Antibody Fv design against a RelE/ParE family toxin

This site on a type II toxin-antitoxin system RelE/ParE family toxin from Verrucomicrobiota mixes aromatic side chains with charged ones, mostly on loops. A binder has to cover the rings without stranding the charges beside them. All structures and changes in binding described here come from computation, not experiment.

Target: MNGWQFVVHQHALETIDHLRLSDRRQIRAALLRLIEDPWQIPDAEIRPPNDRIYLVKNVRSLRVIYWLDAFAREVYIVRVDCPK

Starting Fv: VH: DVQLQESGPSLVKPSQTLSLTCSVTGDSITSYSWSWIRKFPGNRLEYMGFVSHTGITFYNPSLKSRISITRDTSKNQYYLDLNSVTTEDTATYYCANHESDYWGQGTLVTVSA VL: DIVLTQSPATLSVTPGNSVSLSCRASQSVGGELHWYQQKSHESPRLLIKYVSELESGIPSRFSGSGSGTDFTLSINSVETEDFGMYFCQQRPFRIATFGGGTKLEIK

Predicted structure:
């Protein structure tokens, strides 16, 4: 509806595919909410040296790392961090 | 094709509120985030703020206490209100989507006694 | 706050010659550096996004380069329609910041 879509980096997709079903469902729901309003307030920001700012959305014990390509209207899912 | 058109007064007195309208045609305003940008007489550009797809607003800290951006989805319009203007607010005001690929033509607003 | 400093403020050039415009950031912008053109009596137009990605419909004589804090817009063989203002923009998550601009004018 708003022209935004998410794009999942291969490594993030592989992590998601190996999650328990309940975690995978929660990740999917979080991604859909991100494209509904990409400008929602993130749970944290990360600024690596010589790289862009990345945004963090916590989903249960998982961390979704993403950034926004506003010109293309894409939410790039770079990584999903599993603390275990 | 999305088109944007600014409208409002060309002259505002100091201490008054500057109020502008951006009329959007070609798509729904819920399809984009919408911003106001101004260009001062010395050609400096200032990004004033934007309103998101769901109505969340973000304002330049330099304007935070004076600026309000709102929208009316039924009229397919969004608005700028800038309070307590001074001659320093004289500029050409542009509406644009936050993605900055659609821009209005701009409207000159002069703040003068 | 990030400050973008463009130089020179004004650049006079004979059509057919090539030019480079500088944008320097007060701190690293991580590739979130974009370039806009504004011709007389027109609205700004996006030329280059993410340092070096040419926007659709922009002539290949335009190119961008740089990293960290130092960025360059290059115009190979300037044409008469290229005269006007050029702005760099830093665009993080929320509020964008523009540089002061470089005026490209005919010599």
């Amino acid at each position: 509806m708003n022209g935004w879509q998410f794009v999942v980096h291969q490594h993030a997709l592989e992590t998601i595919d190996h999650l328990r079903l309940s975690d995978r469902r929660q990740i999917r729901a979080a991604l859909l909410r991100l494209i509904e309003d990409p400008w929602q307030i993130p749970d944290a920001e990360i600024r690596p040296p010589n790289d862009r700012i990345y945004l963090v959305k916590n989903v249960r014990s998982l961390r979704v790392i993403y950034w926004l390509d506003a010109f293309a209207r894409e939410v790039y899912i770079v990584r999903v961090d599993c603390p275990k | 094709d999305v088109q944007l058109q600014e409208s409002g007064p060309s002259l505002v007195k100091p201490s008054q509120t500057l109020s502008l309208t951006c009329s959007v045609t070609g798509d729904s305003i819920t399809s984009y985030s919408w911003s106001w940008i101004r260009k001062f007489p010395g050609n400096r550009l200032e990004y004033m703020g934007f309103v998101s797809h769901t109505g969340i607003t973000f304002y330049n800290p330099s304007l935070k206490s004076r600026i309000s951006i709102t929208r009316d989805t039924s009229k397919n319009q969004y608005y700028l209100d800038l309070n307590s203007v001074t001659t320093e607010d004289t500029a050409t005001y542009y509406c644009a989507n936050h993605e900055s690929d659609y821009w209005g033509q701009g409207t000159l607003v002069t703040v003068s006694a | 706050d990030i400050v973008l400093t463009q130089s020179p403020a004004t650049l006079s050039v004979t059509p057919g010659n090539s030019v480079s415009l500088s944008c320097r950031a007060s701190q690293s912008v991580g590739g979130e550096l974009h370039w806009y053109q504004q011709k007389s009596h027109e609205s700004p137009r996006l030329l280059i996004k993410y340092v070096s990605e040419l926007e659709s419909g922009i002539p290949s004589r335009f190119s961008g380069s740089g990293s960290g804090t130092d960025f360059t817009l290059s115009i190979n063989s300037v044409e008469t329609e290229d005269f006007g203002m050029y702005f760099c923009q830093q665009r993080p998550f929320r509020i964008a910041t523009f540089g002061g601009g470089t005026k490209l004018e005919i010599k």

H: and L: mark the binder's heavy and light chains, and unprefixed residues are the target's. Numbering is sequential along each chain. Every step modifies the running best, initially the starting Fv.

The first step is H:H98N + H:E99R + L:S28R. H:H98 rests on W39, H:E99 on A70, and L:S28 grazes R47 and N50. The result is a large predicted loss. No reliable pose emerges, so any reason is tentative, but the added arginines may be repelled by the target's own.

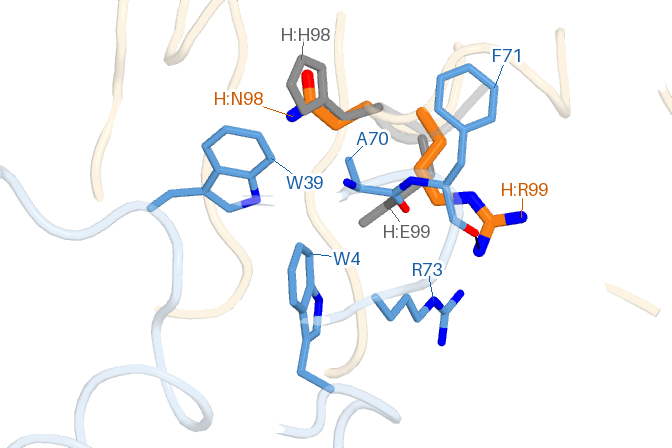
H:E99R and H:H98N near W4, W39, A70, F71 and R73, with old side chains gray, new ones orange and target residues blue. These views use one predicted model apiece and draw its polar contacts as dashes; the discussion ignores those that don't recur across predictions.

In L:V51A + L:P92S, the valine has no stable contact and the proline only brushes I53. The modelled interface deteriorates. L:S92 settles against I53, but heavy-chain hydrogen bonds to W39 and W4 disappear, as does L:F93's packing on W39, suggesting an indirect disturbance.

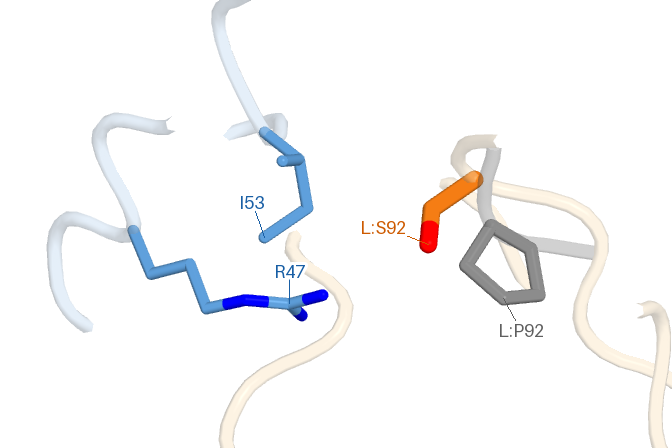
L:P92S with R47 and I53.

H:S31N + H:S33A + H:I56T replaces a serine near M1 and N2, a serine hydrogen-bonded to W39, and an isoleucine skimming D37. It comes out ahead in the prediction and becomes the running best. H:N31 packs against N2 and H:A33 against W39, while H:T56 makes no lasting contact. Nonpolar contact with the indole apparently can stand in for the hydrogen bond.

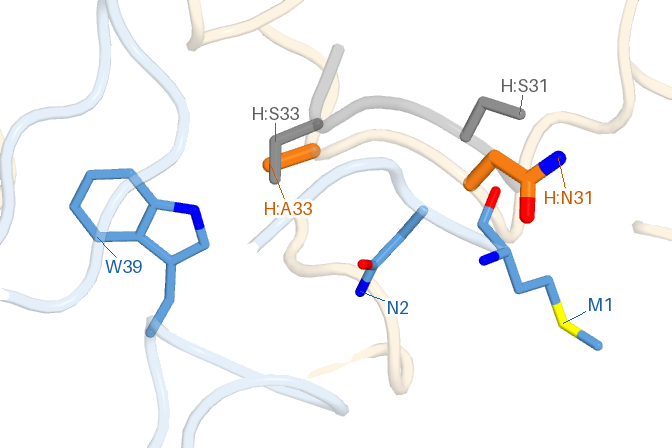
H:S31N and H:S33A with M1, N2 and W39.

Next, H:N31F + L:P92I + L:R94I alters residues lying against N2, against I53, and loosely beside I41 and P42, respectively. The prediction puts it far behind. The new side chains reach M1, I53 and I41, while H:E99 leaves R73 and L:F93 leaves L55. The added hydrophobic bulk may displace more useful contacts.

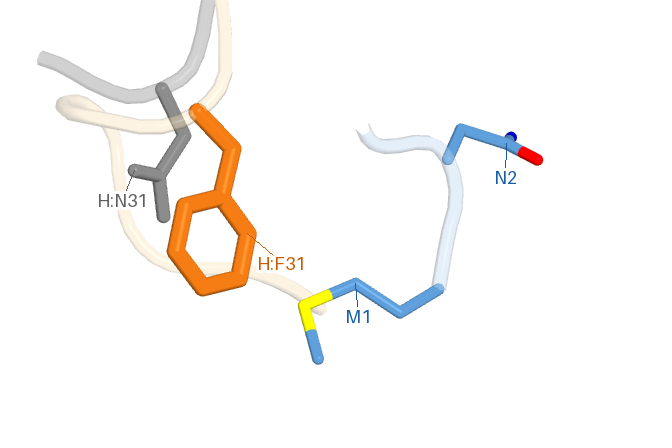
H:N31F with M1 and N2.

H:N31S + H:D101P + L:E32D changes the contact with N2 and the residues salt-bridged to R73 and R52. It is predicted to be tolerated, with no clear change, and is not kept. H:P101 loses contact and L:D32 hardly reaches R52, while H:S31 forms a backbone hydrogen bond to R73. That bond may compensate, or the salt bridges may contribute little.

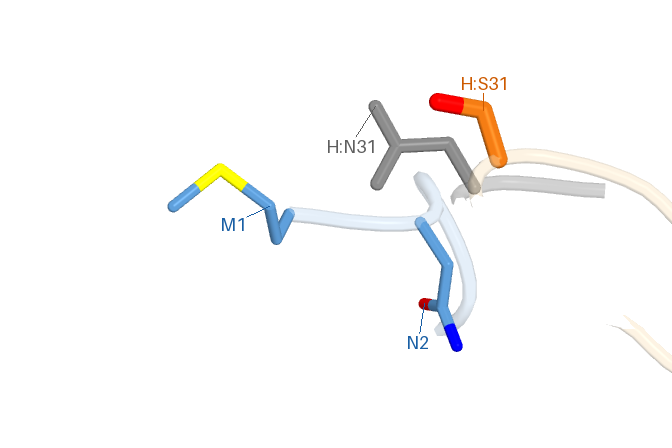
H:N31S with M1 and N2.

L:S28H + L:F93L replaces a serine at the edge of N50 and a ring lying across W39, P42, L55 and L68. This is inferior by the score. L:H28 makes only glancing contacts, and L:L93 keeps W39 and P42 but misses L55 and L68. Lost packing without a replacement is a plausible cause.

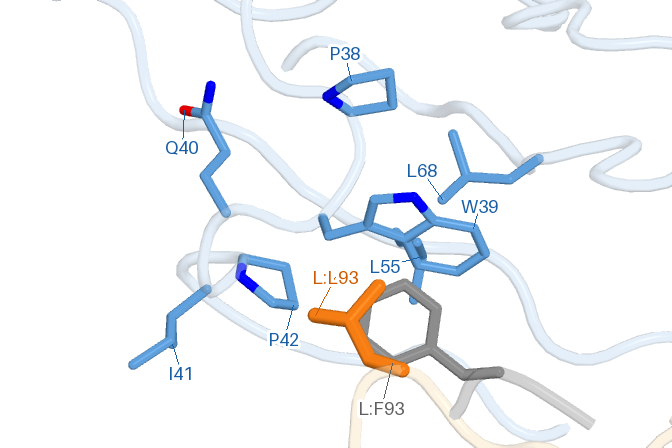
L:F93L with P38, W39, Q40, I41, P42, L55 and L68.

In H:T54K + L:P92S, the threonine hydrogen-bonds to D37 and the proline sits against I53. A predicted gain makes this the running best. H:K54 lies along D37, where its charge could help even without a modelled salt bridge, and L:S92 just touches W39. The earlier loss with L:P92S may therefore reflect L:V51A or the different background.

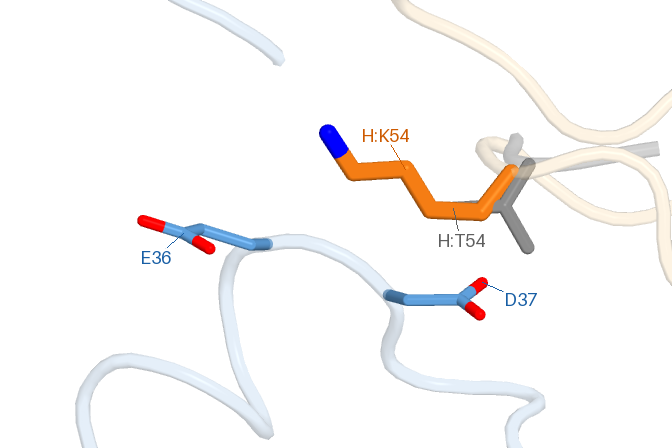
H:T54K with E36 and D37.

H:H53N + H:F58Y changes the rings resting on N2 and P38, and on I41, respectively. The pair is predicted to be damaging. H:N53 only skims its surroundings, and although H:Y58 stays on I41, H:T56 loses its contact there. Neither new side chain gains a hydrogen bond to offset the looser packing, which may explain the result.

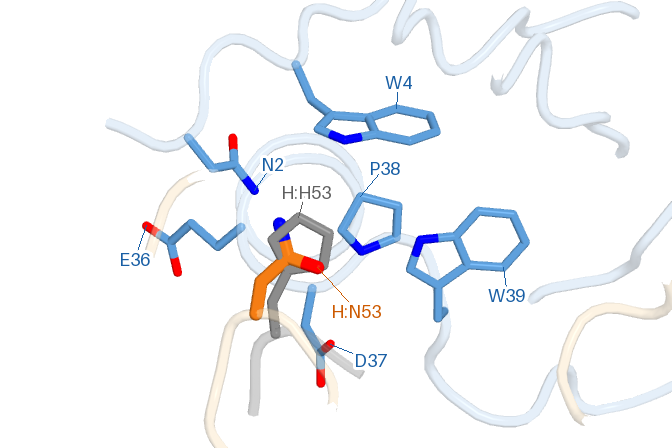
H:H53N with N2, W4, E36, D37, P38 and W39.

The same pair returns in H:H53N + H:F58Y + L:R94L, now also replacing an arginine salt-bridged to E45. The design comes out behind in the prediction. H:N53 forms a backbone hydrogen bond to D37, but H:Y58 has no stable partner and L:L94 scarcely meets I41. The new bond probably cannot cover what is given up.

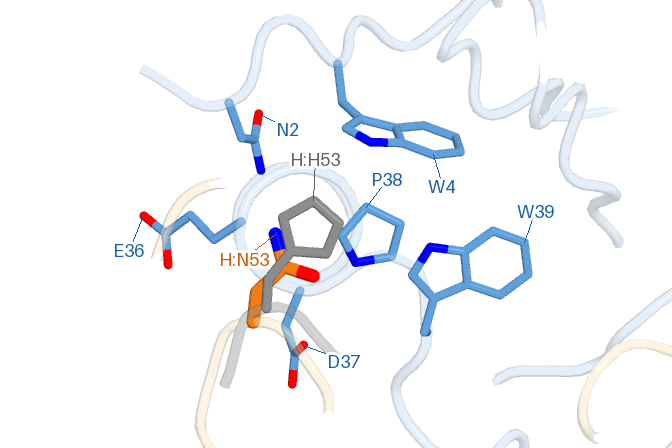
H:H53N, from the step including L:R94L, with N2, W4, E36, D37, P38 and W39.

H:Y32L + H:F50M + L:S28A removes light contacts with R73 and N50 and a phenyl ring stacked against W39. The modelled interface deteriorates. H:L32 remains marginal, H:M50 still meets W39, and L:A28 packs on N50. The contacts offer little explanation, though flexible methionine may support the indole less well than a ring.

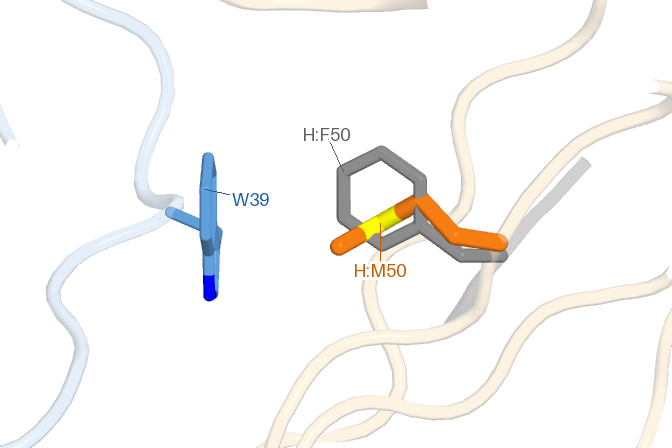
H:F50M with W39.

In H:N31D + H:H98N + L:S28A, the original residues touch M1 and N2, W39, and faintly N50. A predicted loss follows. H:D31 keeps only N2, H:N98 stays on W39, and L:A28 remains peripheral, while L:F93 slips off W39. Both steps containing H:H98N fall behind, hinting that the imidazole matters, though it is never changed alone.

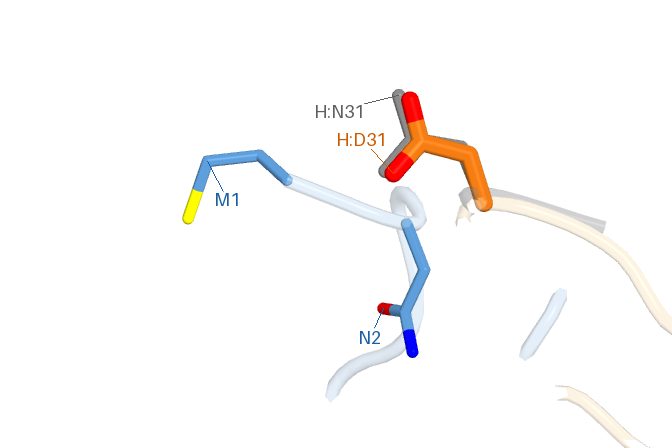
H:N31D with M1 and N2.

H:A33D + H:F50L + L:V29P changes an alanine now just grazing W39, the ring against W39, and a valine without steady contact. It is predicted to be severely damaging. H:D33 hydrogen-bonds to W39, H:L50 packs there, and the L:P29 backbone bonds to R52, but the pose shifts and H:S52 loses D37. Burying a carboxylate beside the indole may cost more than its bond returns.

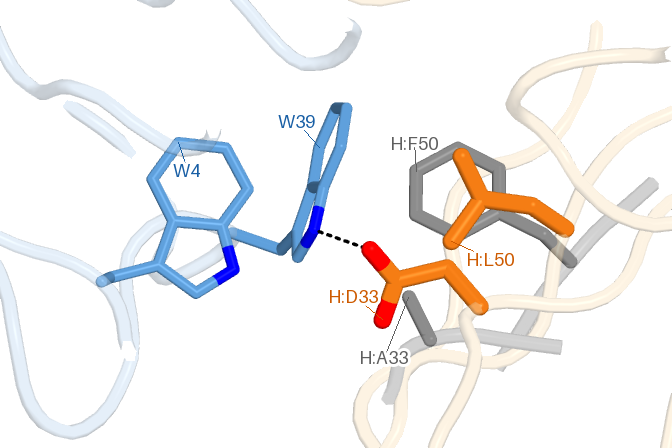
H:A33D and H:F50L with W4 and W39.

H:N31T + H:K54T + L:G30L alters residues touching M1 and N2, touching D37, and joined backbone to backbone with R52. It is far inferior by the score. H:T31 keeps N2 and H:T54 regains its hydrogen bond to D37, while L:L30 meets N50 and D51 and loses the R52 bond. Glycine may allow a close approach that leucine blocks, although the lysine's charge is lost too.

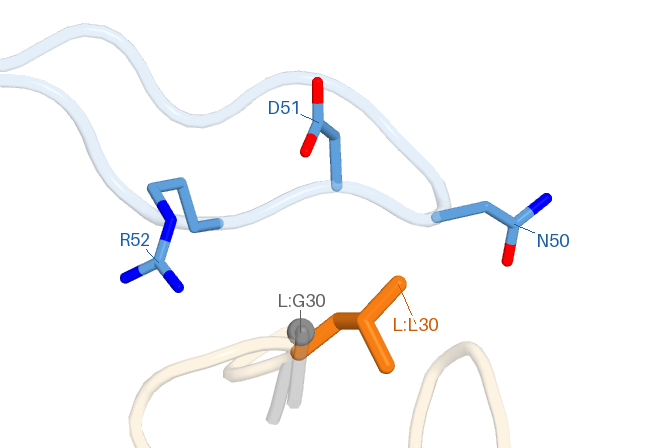
L:G30L with N50, D51 and R52.

In H:S52G + H:F58Y + L:E32D, the serine hydrogen-bonds to D37, the phenylalanine rests on I41, and the glutamate pairs with R52. The modelled interface improves, giving a new running best. H:G52 and L:D32 barely reach W39 and R52, but H:Y58 now packs on W39 and hydrogen-bonds to its backbone. Glycine may make room for a tyrosine placement absent from the earlier attempts.

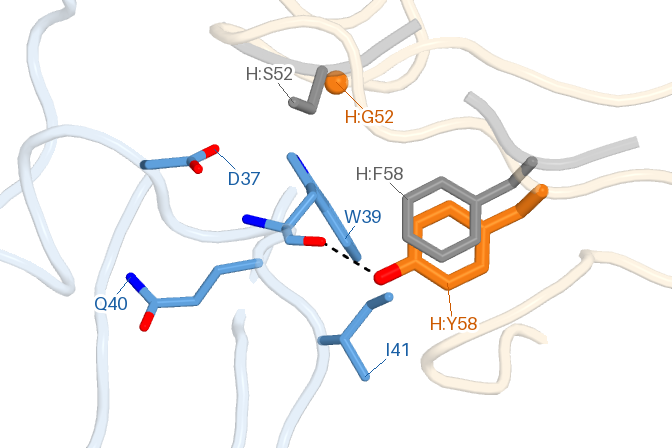
H:F58Y and H:S52G with D37, W39, Q40 and I41.

H:H53L + H:Y58N + L:S92F replaces that tyrosine on W39, a histidine against N2, W4 and P38, and a serine brushing I53. The prediction places it behind. H:L53 misses W4, H:N58 loses the backbone bond, and L:F92 covers R52 and I53 while L:F93 leaves W39 and L68. Thinner coverage of W39 is a likely cause.

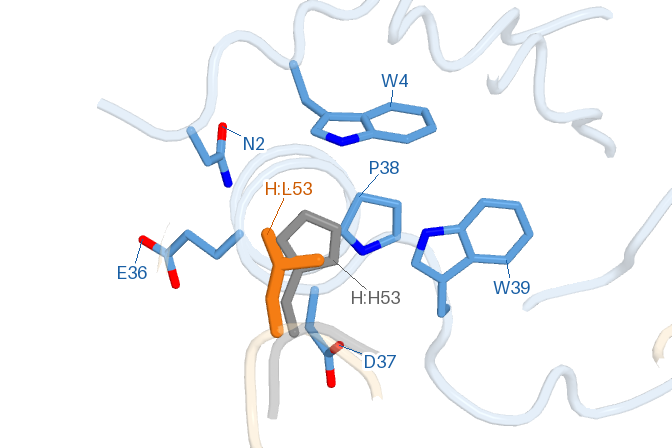
H:H53L with N2, W4, E36, D37, P38 and W39.

H:H53N + L:V29I + L:F93T changes the same histidine, a valine grazing D51, and the ring spanning W39, P42, L55 and L68. It is predicted to be advantageous and is kept. H:N53 hydrogen-bonds to the E36 backbone, while L:I29 lightly touches D51 and R52, and L:T93 only brushes I53. Elsewhere, L:S28 bonds to the D51 backbone, H:S100 reaches F71 and H:Y32 packs on R73, though L:R94 loses E45. These gains may repay the lost ring, which the earlier leucine variant did not manage.

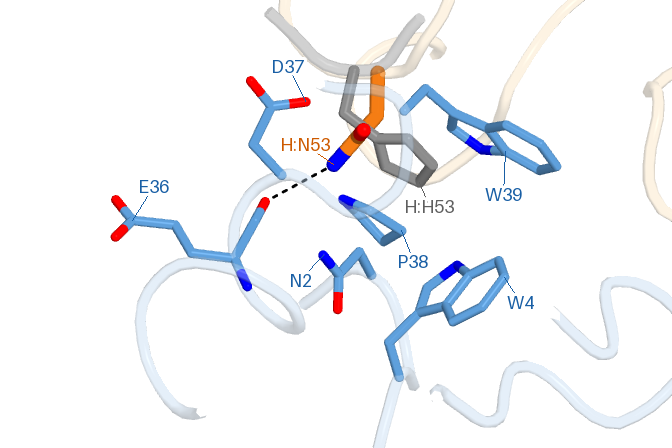
H:H53N, from the step including L:F93T, with N2, W4, E36, D37, P38 and W39.

This design is the overall best, far superior to the start by the score, with a confidently predicted interface. It carries H:S31N + H:S33A + H:S52G + H:H53N + H:T54K + H:I56T + H:F58Y + L:V29I + L:E32D + L:P92S + L:F93T.

Final Fv: VH: DVQLQESGPSLVKPSQTLSLTCSVTGDSITNYAWSWIRKFPGNRLEYMGFVGNKGTTYYNPSLKSRISITRDTSKNQYYLDLNSVTTEDTATYYCANHESDYWGQGTLVTVSA VL: DIVLTQSPATLSVTPGNSVSLSCRASQSIGGDLHWYQQKSHESPRLLIKYVSELESGIPSRFSGSGSGTDFTLSINSVETEDFGMYFCQQRSTRIATFGGGTKLEIK

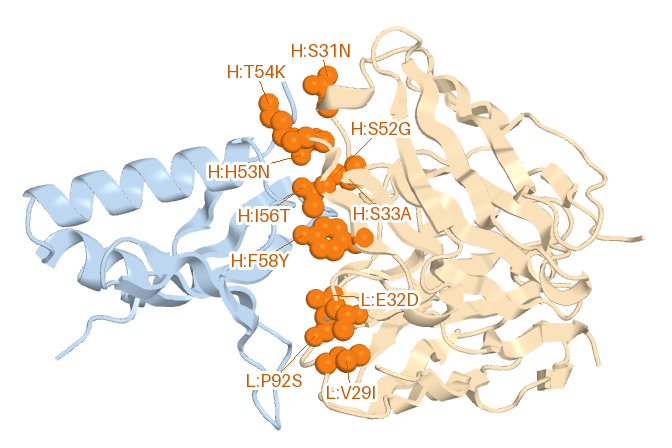
The final complex, with the target pale blue, the binder pale orange and side chains differing from the start as orange spheres.

The predictions favor enclosing the target's W39 and F71. Around W39, they favor rings at H:F50, H:H98 and H:Y58, with small residues at H:A33 and H:G52. F71 is covered by H:S100, L:H34, L:L46, L:K49, L:R91 and L:Y50, which also hydrogen-bonds to D69; none of these is mutated here.

At the rim, the favored design places H:K54 beside D37 and the acids H:D101 and L:D32 opposite R73 and R52, although those salt bridges may be dispensable. Small polar residues at H:N53, L:S28 and L:S92 bond to target backbone, and H:N31 meets M1 and N2.

The predictions argue against a carboxylate at H:33, arginines at H:99 and L:28, replacing L:G30 with leucine, and bulky hydrophobic residues at H:31 or L:92. Every mutation is tested in company, however, and H:H53N, H:F58Y and L:P92S each appear in both predicted gains and losses, so these preferences apply most safely to the combinations shown.